# Side-chain substitutions in a minibinder against a HEPN domain protein

The target is a Cthe-2314-like HEPN domain-containing protein from *Thiomicrospira* sp. S5. The site considered here is mostly helical and mixes aromatic, aliphatic and polar side chains.

Target sequence: METLPRAKAHKFPIQIAFQTMEFMQGSIFHQILSDTASGQRVRQRNAIDEIEQELLQEGMDKSTWEESWKYLQKYQEIFTKSARQSVLITLRSQWDWYISHLGKFINDNYLYVFDKELSSNKQKDLLRIGFKEITHQIKILSKVINENIDIDLQTKDYLNEMSLVRNLGLHNRWEVDHFYLQKTKSSGWKFREVRLFEINELEMWHSSLIRLINSTWKPVAIKFKDAPEYTI

The binder has 76 residues and two helices, and initially the model cannot place it reliably on the target.

Starting sequence: MSEKEKELELVEFGFEVFAKLEKKIILERFKEKMKKKYGGDLDEEILKEFKKKLDESYDYLKKLFMEFVEEELKKE

A model of the two together, with the target as the first chain:
Amino acid sequence: METLPRAKAHKFPIQIAFQTMEFMQGSIFHQILSDTASGQRVRQRNAIDEIEQELLQEGMDKSTWEESWKYLQKYQEIFTKSARQSVLITLRSQWDWYISHLGKFINDNYLYVFDKELSSNKQKDLLRIGFKEITHQIKILSKVINENIDIDLQTKDYLNEMSLVRNLGLHNRWEVDHFYLQKTKSSGWKFREVRLFEINELEMWHSSLIRLINSTWKPVAIKFKDAPEYTI
Amino acid sequence: MSEKEKELELVEFGFEVFAKLEKKIILERFKEKMKKKYGGDLDEEILKEFKKKLDESYDYLKKLFMEFVEEELKKE
């Protein structure tokens, strides 16, 4: 019995998607585990004692360690919150990097694949895709490659919330503003309240980005299967 | 060496020790989680790659944390 060949796909879209997903996993991975470890103070205390014993055996001055630990604790309470916030900004930046490189690949190979020039407006939109909102990025991509990019409603909702929260971080010190309240309608947040989030929300936003990456690289890889080898 | 530079050095050293502690805890949890999922001891190559990724994550976190501390020290 003859097996059907798999659909041909260009290598670059899957390569950049895999690289981006790996960067994202690295960025959130230690935060997930660190949040878990912080909740086990007793176990953490025992490990501290073991580390102190190891350092003493290596000849470290105990008072230097105790002073260093005191300074570390001075900043540690704020840092955990800041680290989750930094991961959110980083995850969105890594998505923008991904979609920008996918856009450049499409622009550079459009004539070869479609045997016609991109319109000036489409080329401008595509080369600036990384500076746009996610919904707009997907519309540009779908229009340029002439393919519908299906994204389920739940994923759309998570990505919209993620974008609104990230924008508060960039522009309003994480404080809820009128625009956020208008866009989220029934959020329960109050004007000027700090939009705190926990590791669970960050995980849901990360998962939603992974789904979006997988929904976007595949149609491009198939559509551009015959494009020459590409790097950068 | 200024007092702020000395504080930065002590914070950095403290972070390095703290990171060693956290990586130790995280690695043990990874081992427990994988034993539960696959029913046996982990392949040494998988553990090596996990530790490499963990080290890379904490190097990045160290950069972010130290930049945060420098910013806080400017407020003093």

Every structure and every effect on binding described here is computed rather than measured. Substitutions always refer to the binder, and each variant is made from the best design so far.

## K20T/F65L/V69W

With K20T/F65L/V69W, predicted binding deteriorates relative to the starting design. The substitutions remove a charge from helix 1 and, on helix 2, take away one aromatic ring while adding a larger one. Neither design docks reliably, so contacts cannot explain the loss. The starting design stays.

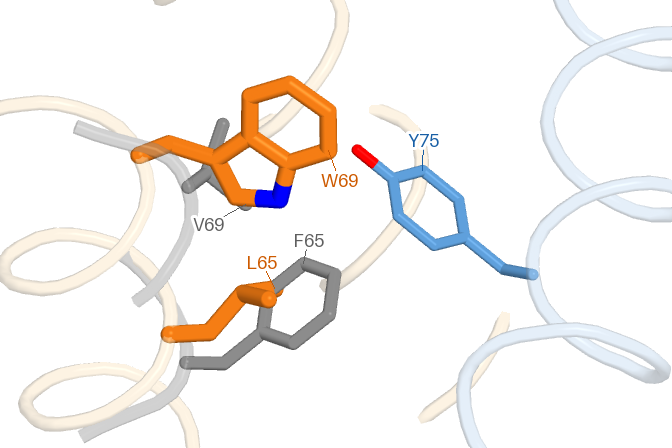
F65L and V69W near target Tyr75, with the old binder laid onto the new pose; old side chains are gray, new ones orange and target residues blue. Here and below, any dashes link polar atoms that lie close in one sampled model; the text follows the consensus of the predictions, so the two can differ.

## S57F

The verdict on S57F is a large predicted gain. Where the Ser57 design had no dependable placement, the binder now settles with Phe57 against target Leu33 and Thr36. Replacing a small hydroxyl group with a broad nonpolar ring probably gives helix 2 an anchor to bury. S57F is carried forward.

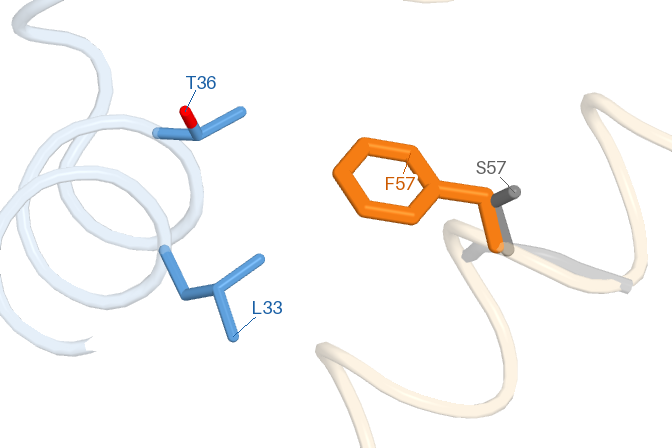
S57F with target Leu33 and Thr36, the old binder laid onto the new pose.

## E22A/F68I/E72S

In modelled binding, the E22A/F68I/E72S variant is severely impaired. Binder Glu22 lay against target Val42 and hydrogen-bonded to Gln44, whereas alanine only grazes Leu33. Binder Phe68 covered target Ile78, Phe79 and Ser82, of which isoleucine keeps just Ile78. Binder Glu72 rested on target Tyr75, which serine merely brushes.

The binder also shifts. Shortening three contacting side chains plausibly costs too much interface, though none can be blamed individually. The variant is dropped.

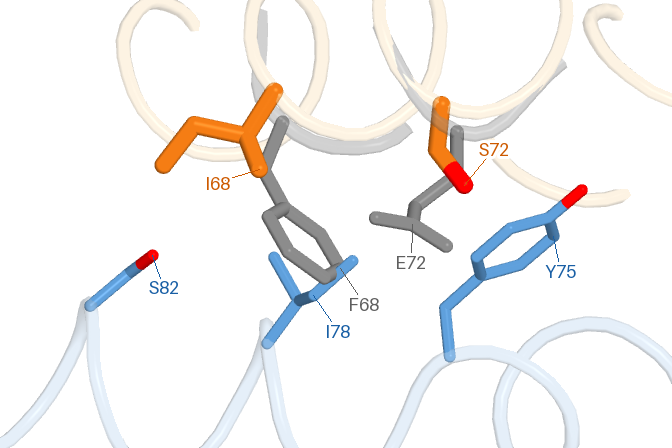
F68I and E72S with target Tyr75, Ile78 and Ser82, the old binder laid onto the new pose.

## L61F

Our model suggests that L61F strongly hinders recognition of the target. Binder Leu61 fits against target Leu33, Thr36 and Ala37. Phenylalanine keeps Ala37 and reaches Phe79 but gives up the other two, while binder Glu22 and Ile25 lose target Val42. The rigid ring may be too bulky for this space, so leucine stays.

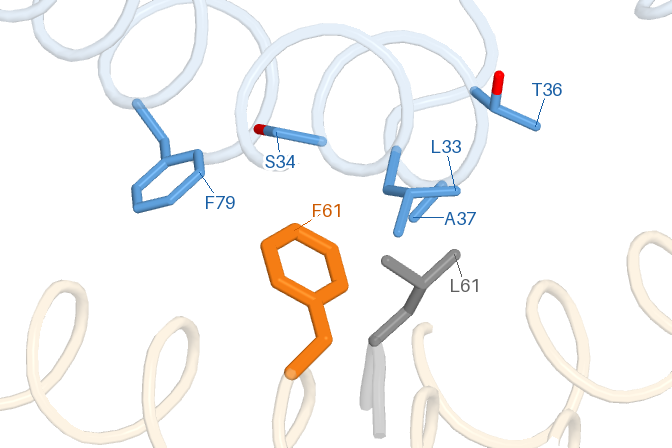
L61F among target Leu33, Ser34, Thr36, Ala37 and Phe79.

## K53M/Y60N/E76Q

With K53M/Y60N/E76Q, predicted binding improves on the best design so far. Binder Lys53 had no steady partner, but Met53 nestles against target Phe23, Gln94 and Trp97. Binder position 60 makes only glancing contact before and after, and Gln76 gives up the salt bridge from Glu76 to target Lys74.

The binder repositions, bringing its Phe15 and Phe18 onto target Phe79 and its Phe30 onto target Phe23. Flexible, uncharged methionine suits aromatic neighbours and may drive the gain, but it is not tested alone. All three substitutions are carried forward.

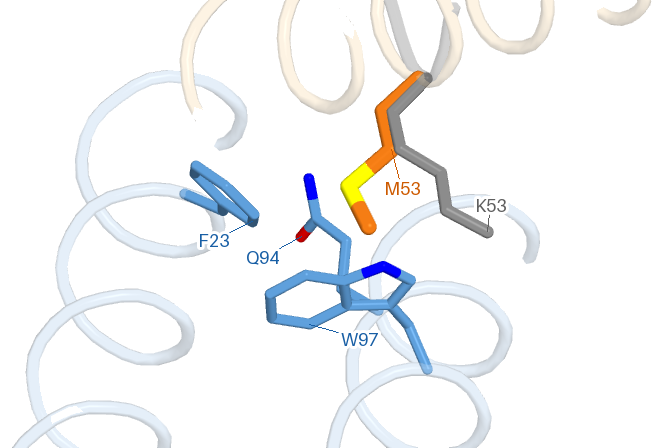
K53M with target Phe23, Gln94 and Trp97, the old binder laid onto the new pose.

## K6Y/E49A/Y58H

For K6Y/E49A/Y58H, the computed verdict is a large loss. The binder no longer docks reliably. Beforehand, its Lys6 had no lasting contact and its Tyr58 only skimmed target Gln31, while its Glu49 lay across target Phe23 and Trp97, hydrogen-bonding to the latter. Cutting Glu49 back to alanine is the likeliest cause, although the other substitutions could contribute. None is kept.

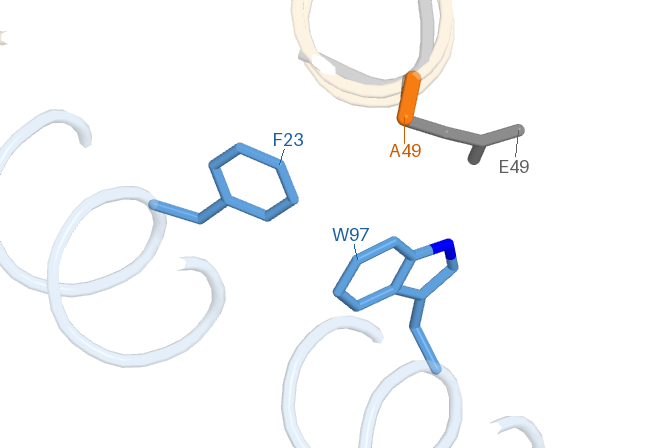
E49A with target Phe23 and Trp97, the variant laid onto the earlier design's pose.

## V17I

In predicted binding, the V17I variant is essentially unchanged. Both side chains touch target Ile51 and Trp65, so the extra carbon finds no new partner, although binder Phe13 picks up target Thr64. Valine apparently does the job already, and it stays.

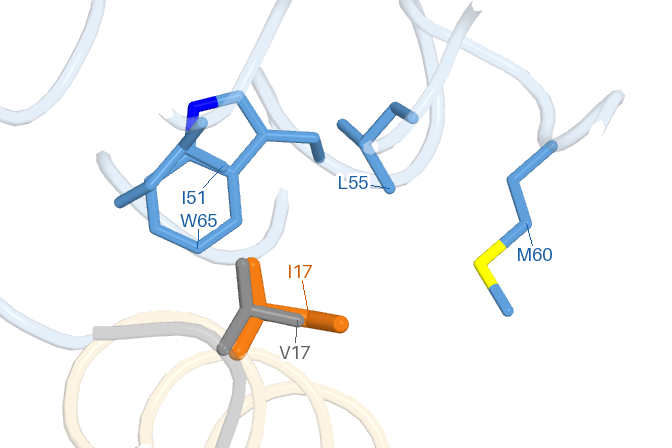
V17I with target Ile51, Leu55, Met60 and Trp65.

## I46V

Our model suggests that I46V has little effect on recognition. Binder Ile46 meets target Gln19 and Phe23, and the shorter valine keeps only Phe23. Elsewhere, binder Glu7 gains target Tyr75 while binder Phe57 loses target Thr90. These small changes may offset one another. Ile46 is retained.

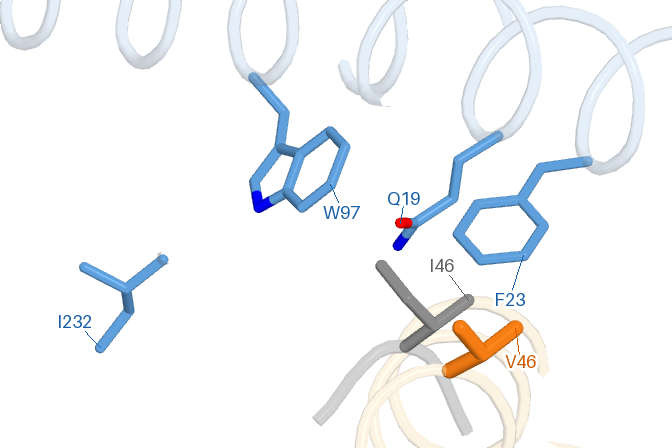
I46V with target Gln19, Phe23, Trp97 and Ile232.

## F68E

With F68E, modelled binding improves over the best design so far. Binder Phe68 leaned on target Ile78 and Lys81. Glutamate preserves the Ile78 contact and forms a salt bridge with Lys81.

Its methylene groups can lie along a nonpolar neighbour while its carboxylate pairs with the lysine, which seems to outweigh some lost packing elsewhere, including binder Phe18 on target Leu72. The isoleucine tried here earlier offered no such charge, though it came with other substitutions and a different pose. F68E is carried forward.

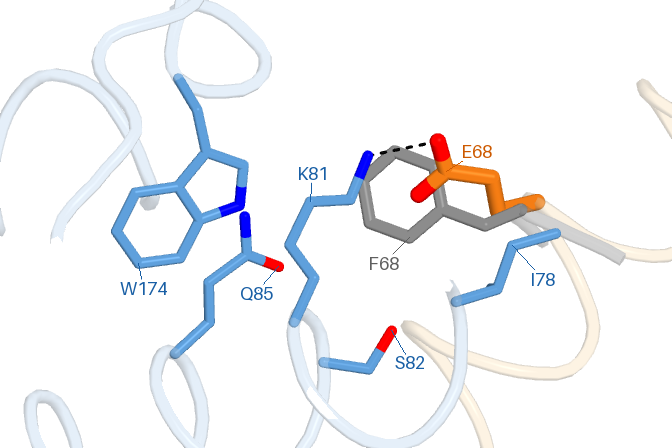
F68E with target Ile78, Lys81, Ser82, Gln85 and Trp174.

## L10K

The predicted verdict on L10K is neutral. Binder Leu10 contacts target Glu67 and Tyr71 and has a backbone hydrogen bond to Ser68. Lysine keeps only Tyr71, but binder Phe18 and Leu21 gain contacts with target Gln44, perhaps compensating. Leu10 stays.

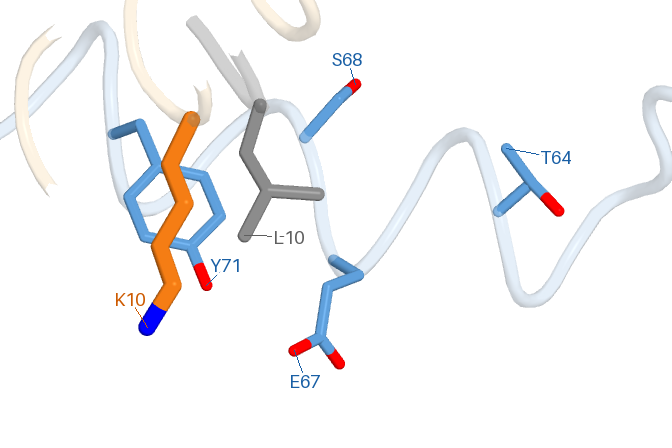
L10K with target Thr64, Glu67, Ser68 and Tyr71.

## F65L

In computed binding, the F65L variant is about the same. Binder Phe65 spans target Leu72, Tyr75, Ile78 and Phe79, while leucine holds only the last two. A smaller hydrophobic side chain appears sufficient in this pose, but it brings no advantage and is not adopted.

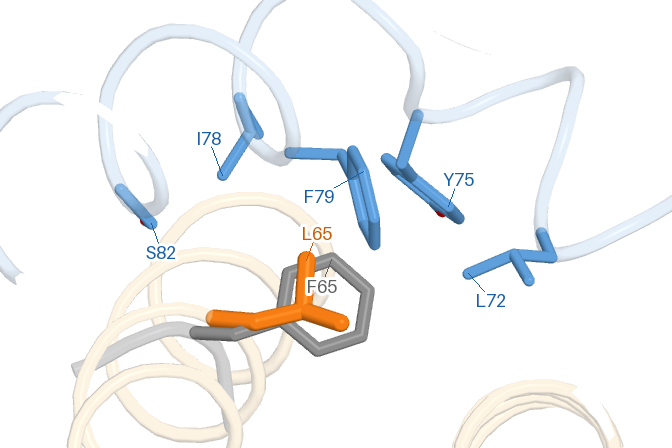
F65L with target Leu72, Tyr75, Ile78, Phe79 and Ser82.

## F18L

Our model suggests that F18L leaves recognition much as it was. Binder Phe18 touches target Trp69 and Phe79, and leucine retains only Phe79. Nonpolar contact may matter more here than the aromatic ring itself. Phe18 remains.

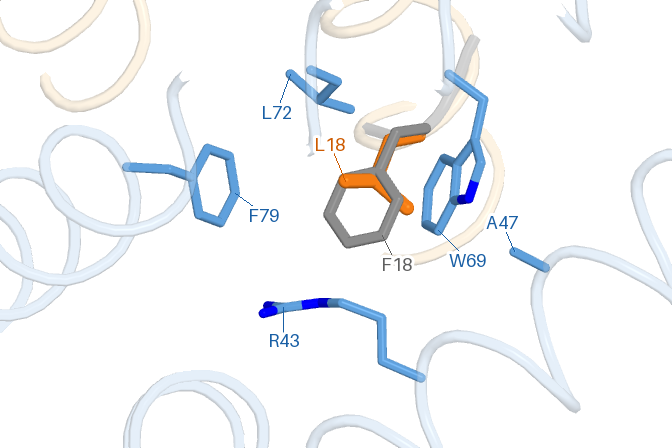
F18L with target Arg43, Ala47, Trp69, Leu72 and Phe79.

## E49R

With E49R, predicted binding holds roughly level. Like glutamate, arginine lies along target Phe23 and Trp97, but it exchanges the hydrogen bond to Trp97 for bonds to target Gln19, Thr20 and Gln94. Nearby, binder Met53 trades target Trp97 for Thr90.

Since charge reversal is tolerated and the variant containing Ala49 fared badly, length and hydrogen bonding may count for more than charge. Glu49 is kept.

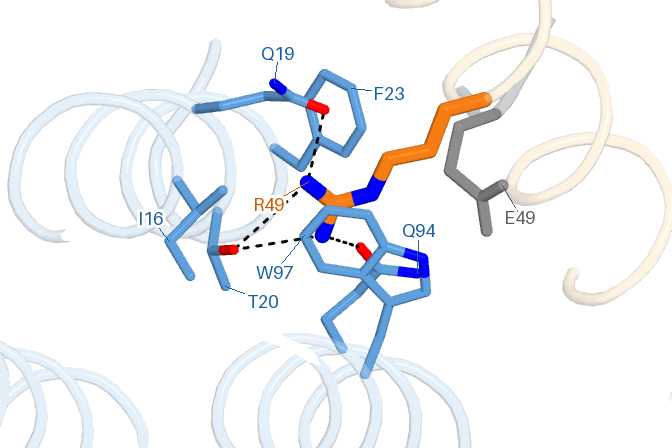
E49R with target Ile16, Gln19, Thr20, Phe23, Gln94 and Trp97.

## F13L/I26S/I46L

The modelled verdict on F13L/I26S/I46L is neutral. Binder Leu13 keeps the phenylalanine's contact with target Met60 and adds Ser68. Binder Ile26 rested on target His30, whereas serine meets Ile28 and hydrogen-bonds to Gln31. Binder Leu46 retains target Gln19 and Phe23. Contacts are preserved or exchanged, which may explain the even result, and the variant is set aside.

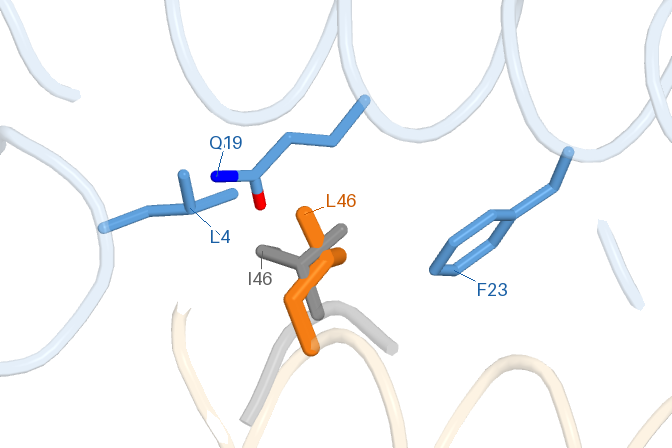
I46L with target Leu4, Gln19 and Phe23.

## K33R/I46Q/M53Y

In predicted binding, the K33R/I46Q/M53Y variant is little changed. Binder Arg33 keeps the lysine's salt bridge to target Glu22, adding a hydrogen bond to that residue's backbone and contact with Gln25. Binder Gln46 still meets target Gln19 and Phe23. Binder Tyr53 keeps the methionine's partners and extends to target Thr90 and Ser93. The contacts do not explain why these additions bring no gain. The variant is not adopted.

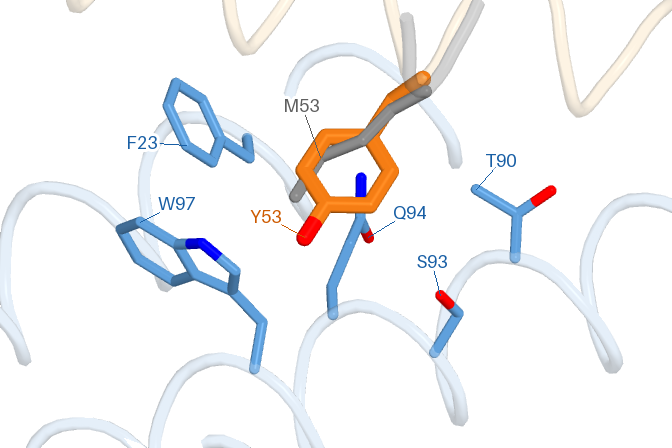
M53Y with target Phe23, Thr90, Ser93, Gln94 and Trp97.

## The final design

The best design overall carries K53M/S57F/Y60N/F68E/E76Q and is predicted to bind far better than the starting design.

Final sequence: MSEKEKELELVEFGFEVFAKLEKKIILERFKEKMKKKYGGDLDEEILKEFKKMLDEFYDNLKKLFMEEVEEELKKQ

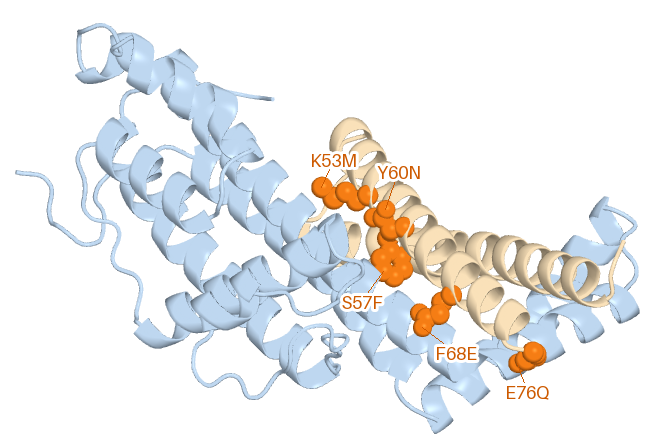
The final complex, with the target pale blue, the binder pale orange and side chains that differ from the start as orange spheres.

## What this target wants from a binder

The predictions favor a hydrophobic stripe along helix 2. Binder Phe57, the one substitution to give a large gain alone, ends up against target His30, Ser86 and Val87. Binder Leu61 and Phe65 join Phe15 and Phe18 of helix 1 around target Phe79, and leucine is an acceptable alternative at either 18 or 65.

At target Phe23 and Trp97, the model favors a sizeable uncharged residue at binder position 53, such as methionine or tyrosine, and a long hydrogen-bonding one at 49, such as glutamate or arginine. Binder position 46 is permissive.

Around this core, the predictions favor complementary charges, most clearly binder Glu68 opposite target Lys81. The final model also pairs binder Glu7 and Glu22 with target Lys74 and Arg43, respectively, and helix 1 lysines with target Glu22, Glu54 and Glu58.

The predictions argue against phenylalanine at binder position 61 and against shortening 22, 68 and 72 together, both tested in an earlier pose. Alanine at 49 is also suspect, although it was never tested alone.